A nanobody on the helices of a DUF892 family protein

The surface this nanobody covers is mostly helix, with a little loop at its edges. It mixes acidic and basic side chains with a few hydrophobic ones. It belongs to a DUF892 family protein from an unclassified Marivirga, and the sequence shown may be a single domain of that protein.

Target: MKTIAALKDLFIEQGKELYNSQEQEINILTKFRKSINSEDLREIVRQYIKQVWRQQGRLENAFDDYGIELENEHSEPFGALINKRNQWINKIADTRLKDIEIVNAIQHFNHFKIAGYIAMVSYANELEDSSANRLFSISLEEERKMDRKMTKLTKQLNHEILSPSST

Starting nanobody (VHH, 117 residues): QVQLVESGGGLVQAGGSLRLSCAASGITFSSYSMAWYRQDPGKQRALVARINSDGLTYYDDSVKGRFTISRDNAKNTVHLQMNSLKPEDTAVYYCNARNYGVGLNYWGQGTQVTVSS

Predicted structure:
Amino acid sequence: MKTIAALKDLFIEQGKELYNSQEQEINILTKFRKSINSEDLREIVRQYIKQVWRQQGRLENAFDDYGIELENEHSEPFGALINKRNQWINKIADTRLKDIEIVNAIQHFNHFKIAGYIAMVSYANELEDSSANRLFSISLEEERKMDRKMTKLTKQLNHEILSPSST
Amino acid sequence: QVQLVESGGGLVQAGGSLRLSCAASGITFSSYSMAWYRQDPGKQRALVARINSDGLTYYDDSVKGRFTISRDNAKNTVHLQMNSLKPEDTAVYYCNARNYGVGLNYWGQGTQVTVSS
């Protein structure tokens, strides 16, 4: 059993957790693209997958100097989040309502990562790792921008589903 | 058994072109994200390009506009078209197959690309 004895150990462990969560995230986002009805949402998810690939690269880059390789380990909490949201999505027949739940699911994943990257920025700052601090600050801001985008889209989709269909 | 076999490496003059190929066996190829990584001596592997199972592509900034990744699911192959090659592109290039759904990750043995000035 590994001991978490210092702030650096916590920094490494949280970095691994983010890396593994984002592996699982890429998988579920790829699946979502196939079932999304809204073209705007499909394009946003397409761009979000690329954002996650850039974030994976930043994690790899930041830990290169630490002499560790990021392992492919399953994130239990992120996996449970995916499973629950996917169960709801699979019960929805109405494609517009399904899009709403997909946006909600993505925003939960997004906030999981915001909390993780807030911690990483703080750890990097206290460890005086200015390179990692910069890389993770970019990833955190990317996620904050996505949060604002999802919030706006949620409002739009919720409004549209309650509007009478034009025939 | 999983095998990834790279080919198409070699020596080329700066400004020239090469096309790398990777033949995959022992996997359900259409379910995998395929990528090319490169490794300079004494450094870790770095992502060059990726093509997801649904065809979505990603390029490192250093190769964007010069390199093109493509896949042929019928032939279980992934390719990297490398144009306008620079001496900085000199590296061992590795094929990578990753299944994000189950966390499987496979590597080829690599192919040398050398770009002379």
């Amino acid at each position: 059993m590994k001991t978490i004895a210092a702030l650096k150990d916590l920094f490494i462990e949280q970095g691994k957790e983010l890396y593994n969560s984002q592996e699982q995230e890429i998988n579920i986002l790829t699946k979502f693209r196939k079932s999304i009805n809204s073209e705007d949402l499909r394009e946003i998810v397409r761009q979000y997958i690329k954002q996650v690939w850039r974030q994976q690269g930043r994690l790899e880059n930041a830990f290169d100097d630490y002499g560790i390789e990021l392992e492919n380990e399953h994130s239990e909490p992120f996996g449970a989040l995916i499973n629950k949201r996917n169960q709801w999505i699979n019960k929805i027949a109405d494609t517009r309502l399904k899009d709403i739940e997909i946006v909600n699911a993505i925003q939960h994943f997004n906030h999981f990562k915001i909390a993780g990257y807030i911690a990483m920025v703080s750890y990097a700052n206290e460890l005086e790792d200015s390179s990692a601090n910069r890389l993770f600050s970019i990833s955190l801001e990317e996620e904050r921008k996505m949060d604002r985008k999802m919030t706006k889209l949620t409002k739009q989709l919720n409004h549209e589903i309650l509007s009478p269909s034009s025939t | 058994q999983v095998q990834l076999v790279e080919s198409g490496g070699g020596l080329v003059q700066a400004g020239g072109s090469l096309r790398l190929s990777c033949a995959a066996s022992g996997i359900t190829f259409s379910s995998y994200s395929m990528a090319w990584y490169r490794q300079d001596p004494g450094k870790q592997r770095a992502l060059v390009a990726r093509i997801n199972s649904d065809g979505l592509t990603y390029y490192d900034d250093s190769v964007k506009g010069r390199f093109t990744i493509s896949r042929d699911n019928a032939k279980n192959t992934v390719h990297l078209q490398m144009n306008s090659l620079k001496p900085e592109d000199t590296a061992v290039y590795y094929c990578n197959a990753r299944n994000y759904g189950v966390g499987l990750n496979y590597w080829g043995q690599g192919t040398q690309v050398t770009v002379s000035s």

The structures here are computed, and every change in binding is a prediction rather than a measurement. Numbering runs sequentially along each chain and follows no antibody scheme. Each trial makes one or more swaps in the parent, meaning the best nanobody so far, and is judged against it.

Trial 1. Problem: What do p.Arg98Ser and p.Gly101Gln do together in CDR3? Solution: They are predicted to weaken binding greatly. In the parent, Arg98 forms a salt bridge with target Glu23, and the backbone of Gly101 hydrogen-bonds to target Asn27. The variant has no reliable modelled placement. Serine gives up both charge and reach, while glutamine may restrict a loop that benefits from glycine's flexibility, but either swap could be responsible. The starting design remains the parent.

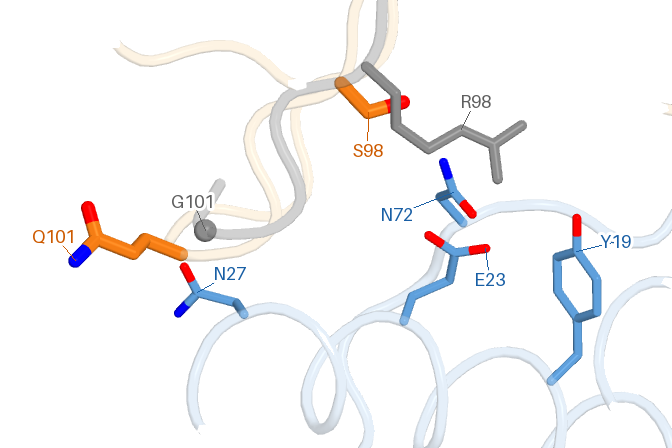
Swaps p.Arg98Ser and p.Gly101Gln near target Tyr19, Glu23 and Asn27, with old side chains in gray, new ones in orange and target residues in blue. Each close-up shows one of several predicted models, with close polar atoms joined by dashes; the description keeps to bonds found in a majority of the models.

Trial 2. Problem: How does CDR2 respond to p.Ser53Thr with p.Tyr58Val? Solution: The pair brings a large predicted loss. The nanobody's Ser53 only grazes target Thr30, whereas its Tyr58 lies against target Trp53 and Arg54. After the swaps, the complex cannot be modelled with confidence. Valine may be too short to replace the ring, or the added branch of threonine may disturb the loop. Neither swap is kept.

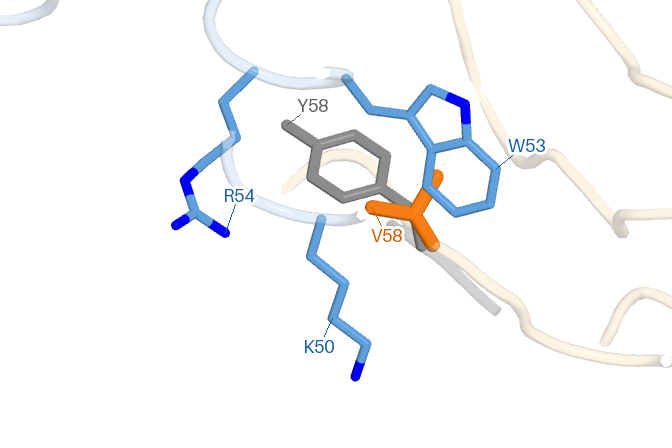
The p.Tyr58Val swap beside target Lys50, Trp53 and Arg54.

Trial 3. Problem: What comes of p.Asn52Asp in CDR2? Solution: Predicted affinity increases. The nanobody's Asn52 hydrogen-bonds to target Thr30 and rests on target Trp53. Aspartate, nearly identical in shape, keeps the tryptophan contact and trades the hydrogen bond for a salt bridge with target Arg33. Nearby, nanobody Asp54 leaves target Thr30 and gains a salt bridge with Lys34, while nanobody Asn105 picks up a hydrogen bond to target Glu71. Extra negative charge facing a basic patch is a plausible source of the gain. Asp52 is carried forward.

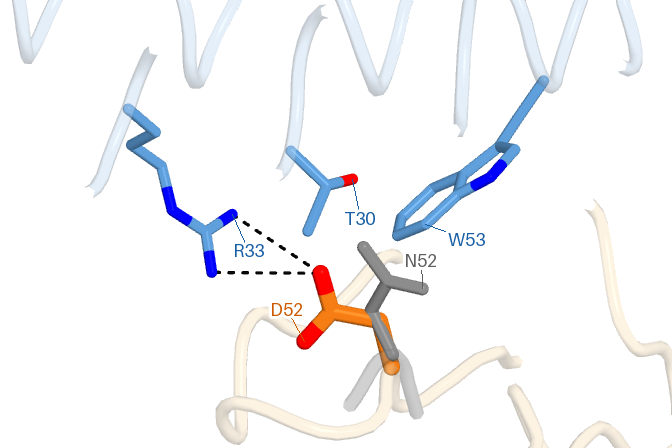
The p.Asn52Asp swap with target Thr30, Arg33 and Trp53.

Trial 4. Problem: What happens at the same position with p.Asp52Tyr? Solution: The predicted effect is strongly negative. Tyrosine removes the charge that pairs with target Arg33 and puts a large ring where a small side chain meets target Trp53. No dependable binding arrangement emerges. Since neutral asparagine is accommodated here, lost charge alone is an unlikely explanation, and bulk probably matters too. The parent keeps Asp52.

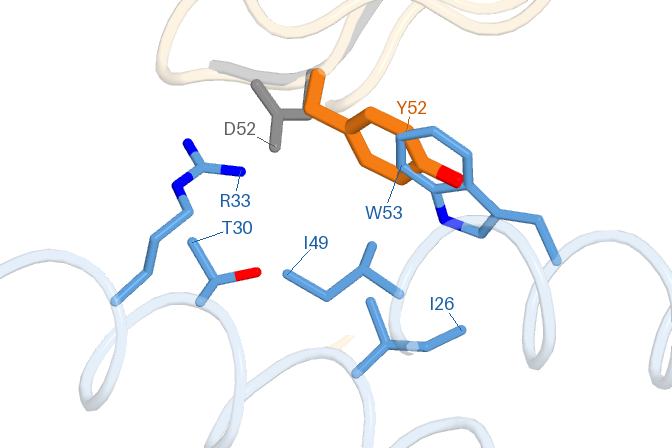
The p.Asp52Tyr variant laid onto the parent's pose, near target Thr30, Arg33 and Trp53.

Trial 5. Problem: How does p.Leu56Tyr, further along CDR2, fare? Solution: It is predicted to be very damaging. The parent's Leu56 nestles among target Arg46, Ile49, Lys50 and Trp53. Arginine and lysine have hydrocarbon stems beneath their charged tips, so this spot can be greasier than its residue names suggest. With tyrosine, the nanobody's position becomes uncertain, perhaps because a long, rigid ring cannot fit the space that leucine fills. Leu56 stays.

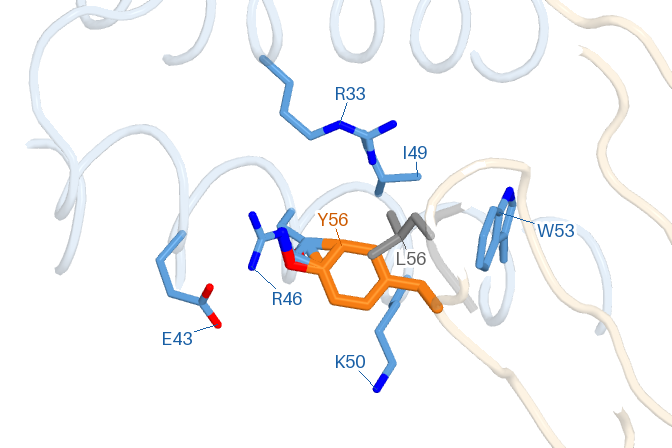
The p.Leu56Tyr swap among target Arg46, Ile49, Lys50 and Trp53.

Trial 6. Problem: What follows from combining p.Thr57Tyr in CDR2 with p.Arg98Lys in CDR3? Solution: The combination is predicted to strengthen binding. Nanobody position 57 only brushes target Lys50 and Trp53, before and after. Lys98 preserves the arginine's packing and salt bridge with target Glu23, but drops its hydrogen bond to target Tyr19. The charge pairing therefore survives, yet the contacts offer no clear reason for a gain, and this trial cannot divide the credit. Both swaps enter the parent.

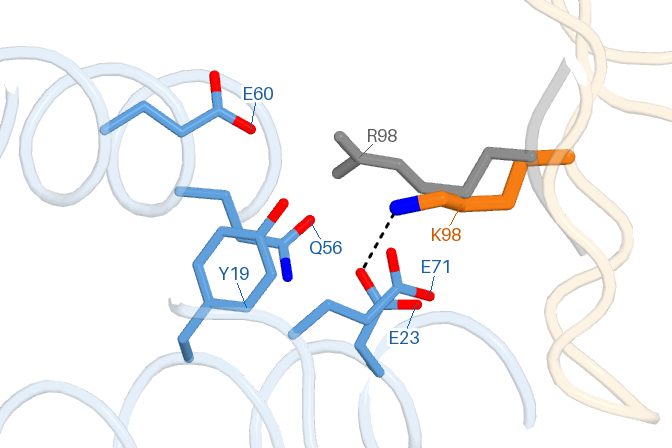
The p.Arg98Lys swap with target Tyr19, Glu23 and Glu71.

Trial 7. Problem: What does the reversal p.Tyr57Thr do on its own? Solution: It is predicted to be tolerated, with little change either way. Like the tyrosine, threonine makes glancing contact with target Lys50, though it no longer reaches Trp53. Nanobody Tyr58 gains packing against target Lys50, and Gly101 loses its backbone hydrogen bond to target Asn27. Because removing Tyr57 costs so little, Lys98 is the likely source of the gain in trial 6. The parent retains Tyr57.

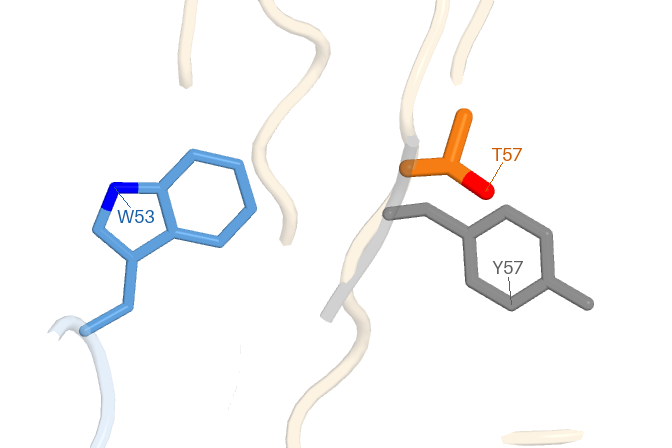
The p.Tyr57Thr swap near target Trp53.

Trial 8. Problem: What is the effect of p.Arg50Tyr at the start of CDR2? Solution: Predicted affinity decreases sharply. The nanobody's Arg50 lies against target Trp53, and the tyrosine variant finds no convincing placement. Arginine's flat, positive tip can interact favorably with an aromatic ring, and its flexible stem lets it adjust. Tyrosine may be unable to reproduce that fit. Arg50 is retained.

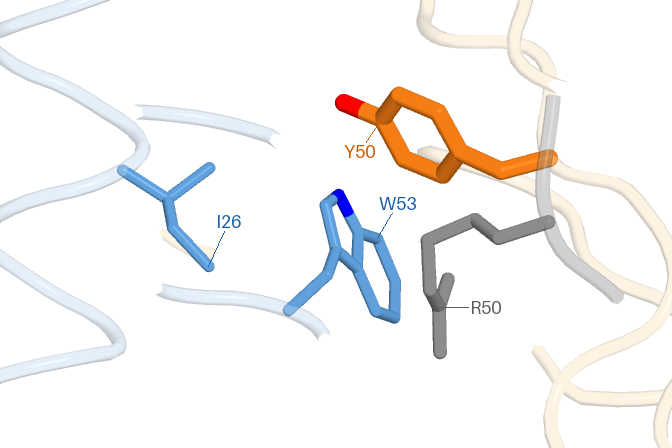
The p.Arg50Tyr swap beside target Ile26 and Trp53.

Trial 9. Problem: Where does p.Tyr58Leu in CDR2 lead? Solution: This swap is predicted to be advantageous. Leucine packs against target Trp53 and Arg54, just as tyrosine does. Elsewhere, nanobody Asp54 gains packing with target Arg33, while Lys98 loses packing with target Glu23 but keeps the salt bridge. With the same partners at position 58, the contacts do not settle the reason. Leucine may simply fit more comfortably while still reaching both residues. Leu58 joins the parent.

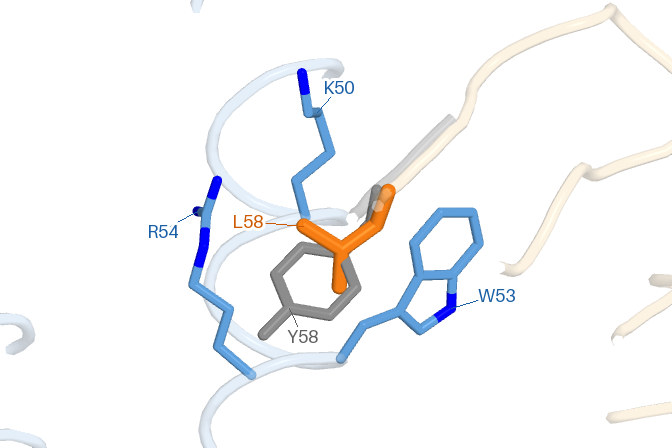
The p.Tyr58Leu swap with target Lys50, Trp53 and Arg54.

Trial 10. Problem: What do the neighboring swaps p.Tyr57Phe and p.Leu58Ala do? Solution: The result is a predicted loss. Nanobody Phe57 makes a backbone hydrogen bond to target Lys50, where tyrosine has only light contact. Ala58 still touches target Trp53 but falls short of Arg54. Reduced packing from the small methyl group is a reasonable suspect, although two things change at once. The parent stands.

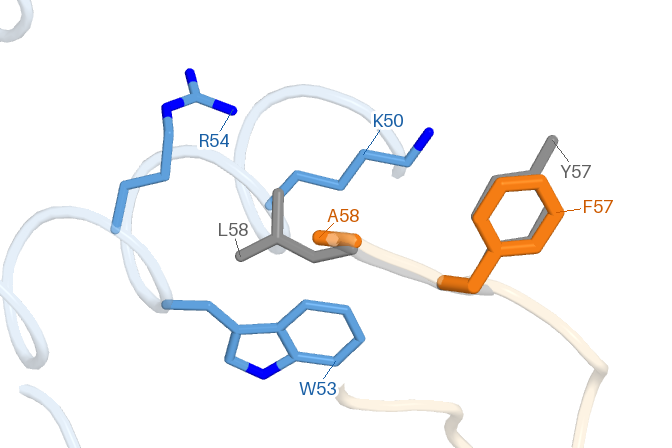
Swaps p.Tyr57Phe and p.Leu58Ala near target Lys50, Trp53 and Arg54.

Trial 11. Problem: And what about p.Tyr57Phe alone? Solution: The predicted effect is neutral. With or without its hydroxyl, the ring just skims target Lys50 and Trp53, as expected for a side chain at the margin of the interface. This points to Ala58 as the cause of the loss in trial 10. Tyr57 remains in the parent.

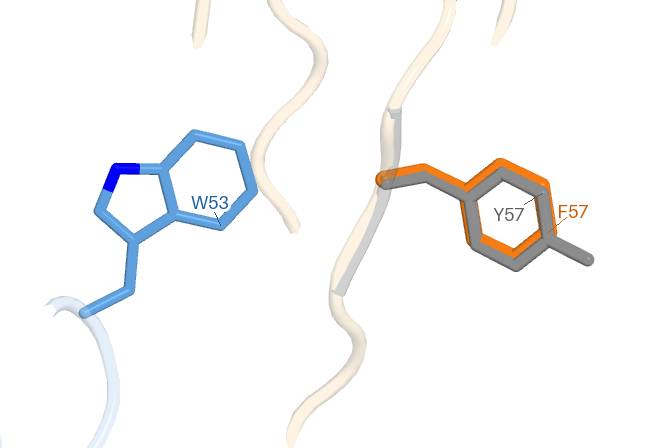
The p.Tyr57Phe swap near target Trp53.

Trial 12. Problem: How does the nanobody take p.Leu56Pro in CDR2? Solution: Binding is predicted to weaken severely. Leucine's packing with target Arg46, Ile49, Lys50 and Trp53 disappears, proline makes no consistent contact, and the nanobody adopts a different orientation. Proline has less reach and constrains the backbone, so it may both vacate the site and reshape the loop. The swap is dropped.

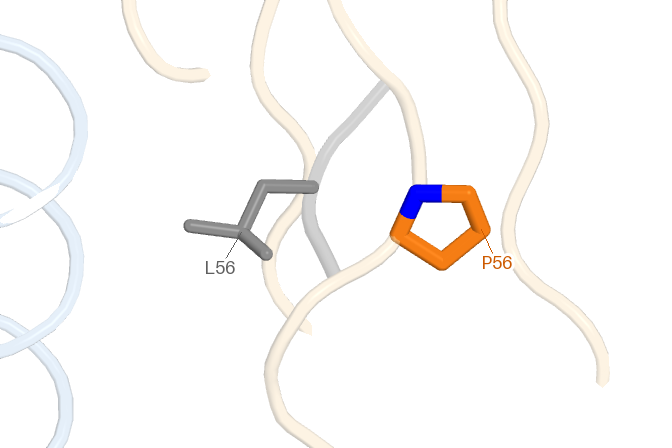
The p.Leu56Pro swap, with the parent laid onto the variant's pose.

Trial 13. Problem: What results from pairing p.Tyr57Phe with p.Tyr100Asn in CDR3? Solution: Predicted affinity decreases. Nanobody position 57 keeps its faint contacts. The parent's Tyr100 spreads across target Glu23, Ile26 and Asn27 and hydrogen-bonds to Trp53. Asn100 still touches target Ile26 and Asn27, but it hydrogen-bonds to Glu23 and loses the link to Trp53. Nanobody Lys98 also regains packing with target Glu23 while losing a salt bridge that the parent makes with target Glu71. Since Phe57 alone is neutral, the loss probably comes from giving up the length and broad ring of Tyr100. Neither swap is carried forward.

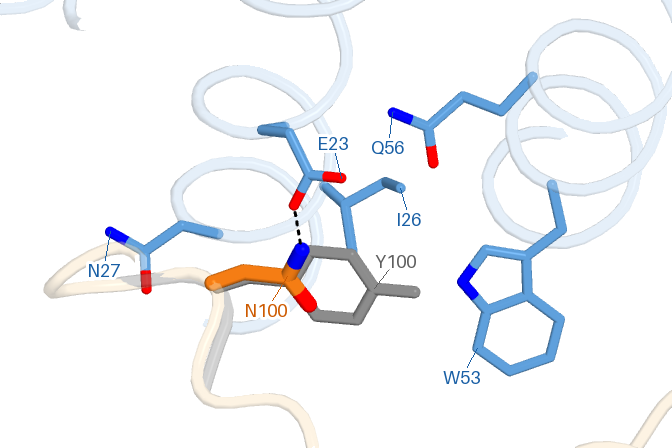
The p.Tyr100Asn swap with target Glu23, Ile26, Asn27 and Trp53.

Trial 14. Problem: What does p.Leu56Met do in CDR2? Solution: It is predicted to be damaging, though less so than tyrosine or proline. Methionine meets the same target residues as leucine: Arg46, Ile49, Lys50 and Trp53. Nanobody Gln44 and Tyr57 even gain backbone hydrogen bonds with target Asp64 and Lys50, respectively, and Lys98 packs against target Glu23, although nanobody Asp54 loses packing with target Arg33. These contacts do not explain the loss. Leucine's compact, branched shape may fill the site better than a flexible, unbranched chain. The parent keeps Leu56.

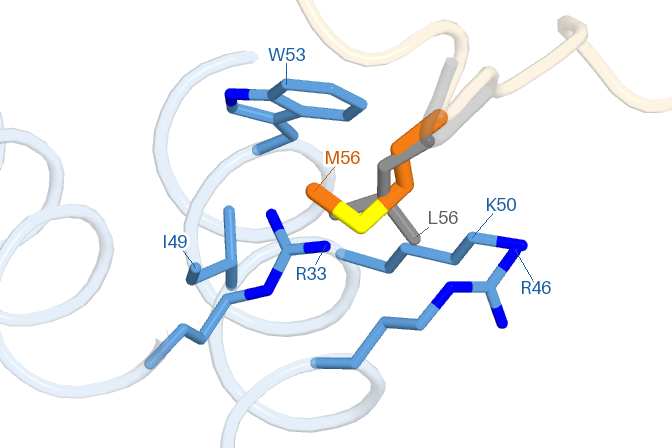
The p.Leu56Met swap among target Arg46, Ile49, Lys50 and Trp53.

Trial 15. Problem: What changes with p.Asp54Glu in CDR2? Solution: Predicted affinity is about the same. Glutamate keeps the aspartate's packing and salt bridge with target Arg33 and also pairs with target Lys34. Nanobody Gln44 gains a backbone hydrogen bond with target Asp64. An extra salt bridge need not pay, perhaps because exposed charges are already well served by water. The parent keeps Asp54.

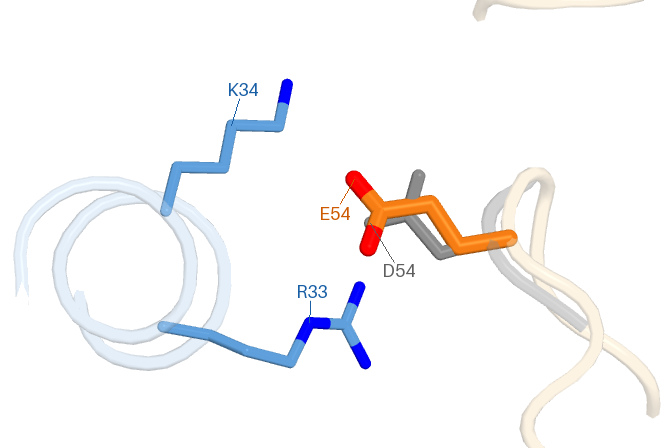
The p.Asp54Glu swap with target Arg33 and Lys34.

The best design overall is the one from trial 9, carrying p.Asn52Asp, p.Thr57Tyr, p.Tyr58Leu and p.Arg98Lys. It shows a large predicted gain over the start, and its interface is modelled with confidence.

Final nanobody: QVQLVESGGGLVQAGGSLRLSCAASGITFSSYSMAWYRQDPGKQRALVARIDSDGLYLYDDSVKGRFTISRDNAKNTVHLQMNSLKPEDTAVYYCNAKNYGVGLNYWGQGTQVTVSS

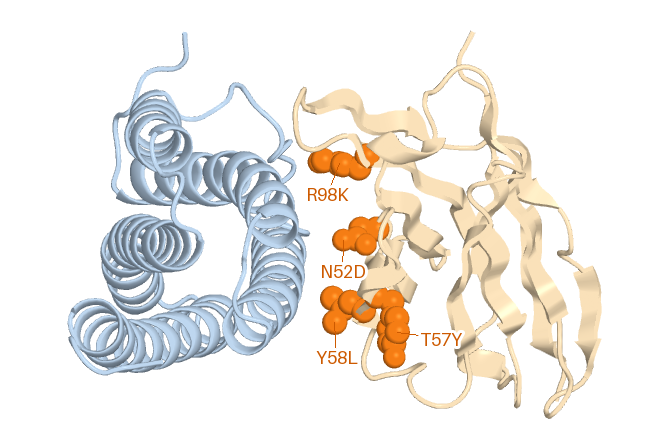
The whole final complex, with the target in pale blue, the nanobody in pale orange and side chains that differ from the start as orange spheres.

What does this target want from a binder? The predictions favor close packing around target Trp53, with complementary charges on either side. On the nanobody, that means arginine at 50, leucine at 56, a side chain at 58 that also reaches target Arg54 (leucine is the best tried), and tyrosine at 100 to cover target Ile26 and hydrogen-bond to Trp53. Target Arg33 is best met by a small acid at nanobody position 52 and either acid at 54. Target Glu23 and Glu71 suit a positive residue at 98, apparently lysine more than arginine. Nanobody position 57 accepts threonine, tyrosine or phenylalanine.

At the edges, nanobody Gln44 and Asn105 hydrogen-bond to target Asp64 and Glu71, and framework Lys64 sits near the like charge of target Arg54, but none of these positions is tested. The predictions argue against tyrosine at nanobody positions 50, 52 and 56, proline or methionine at 56, alanine at 58 and asparagine at 100. They also disfavor serine at 98 with glutamine at 101, and threonine at 53 with valine at 58, though those swaps are judged only as pairs.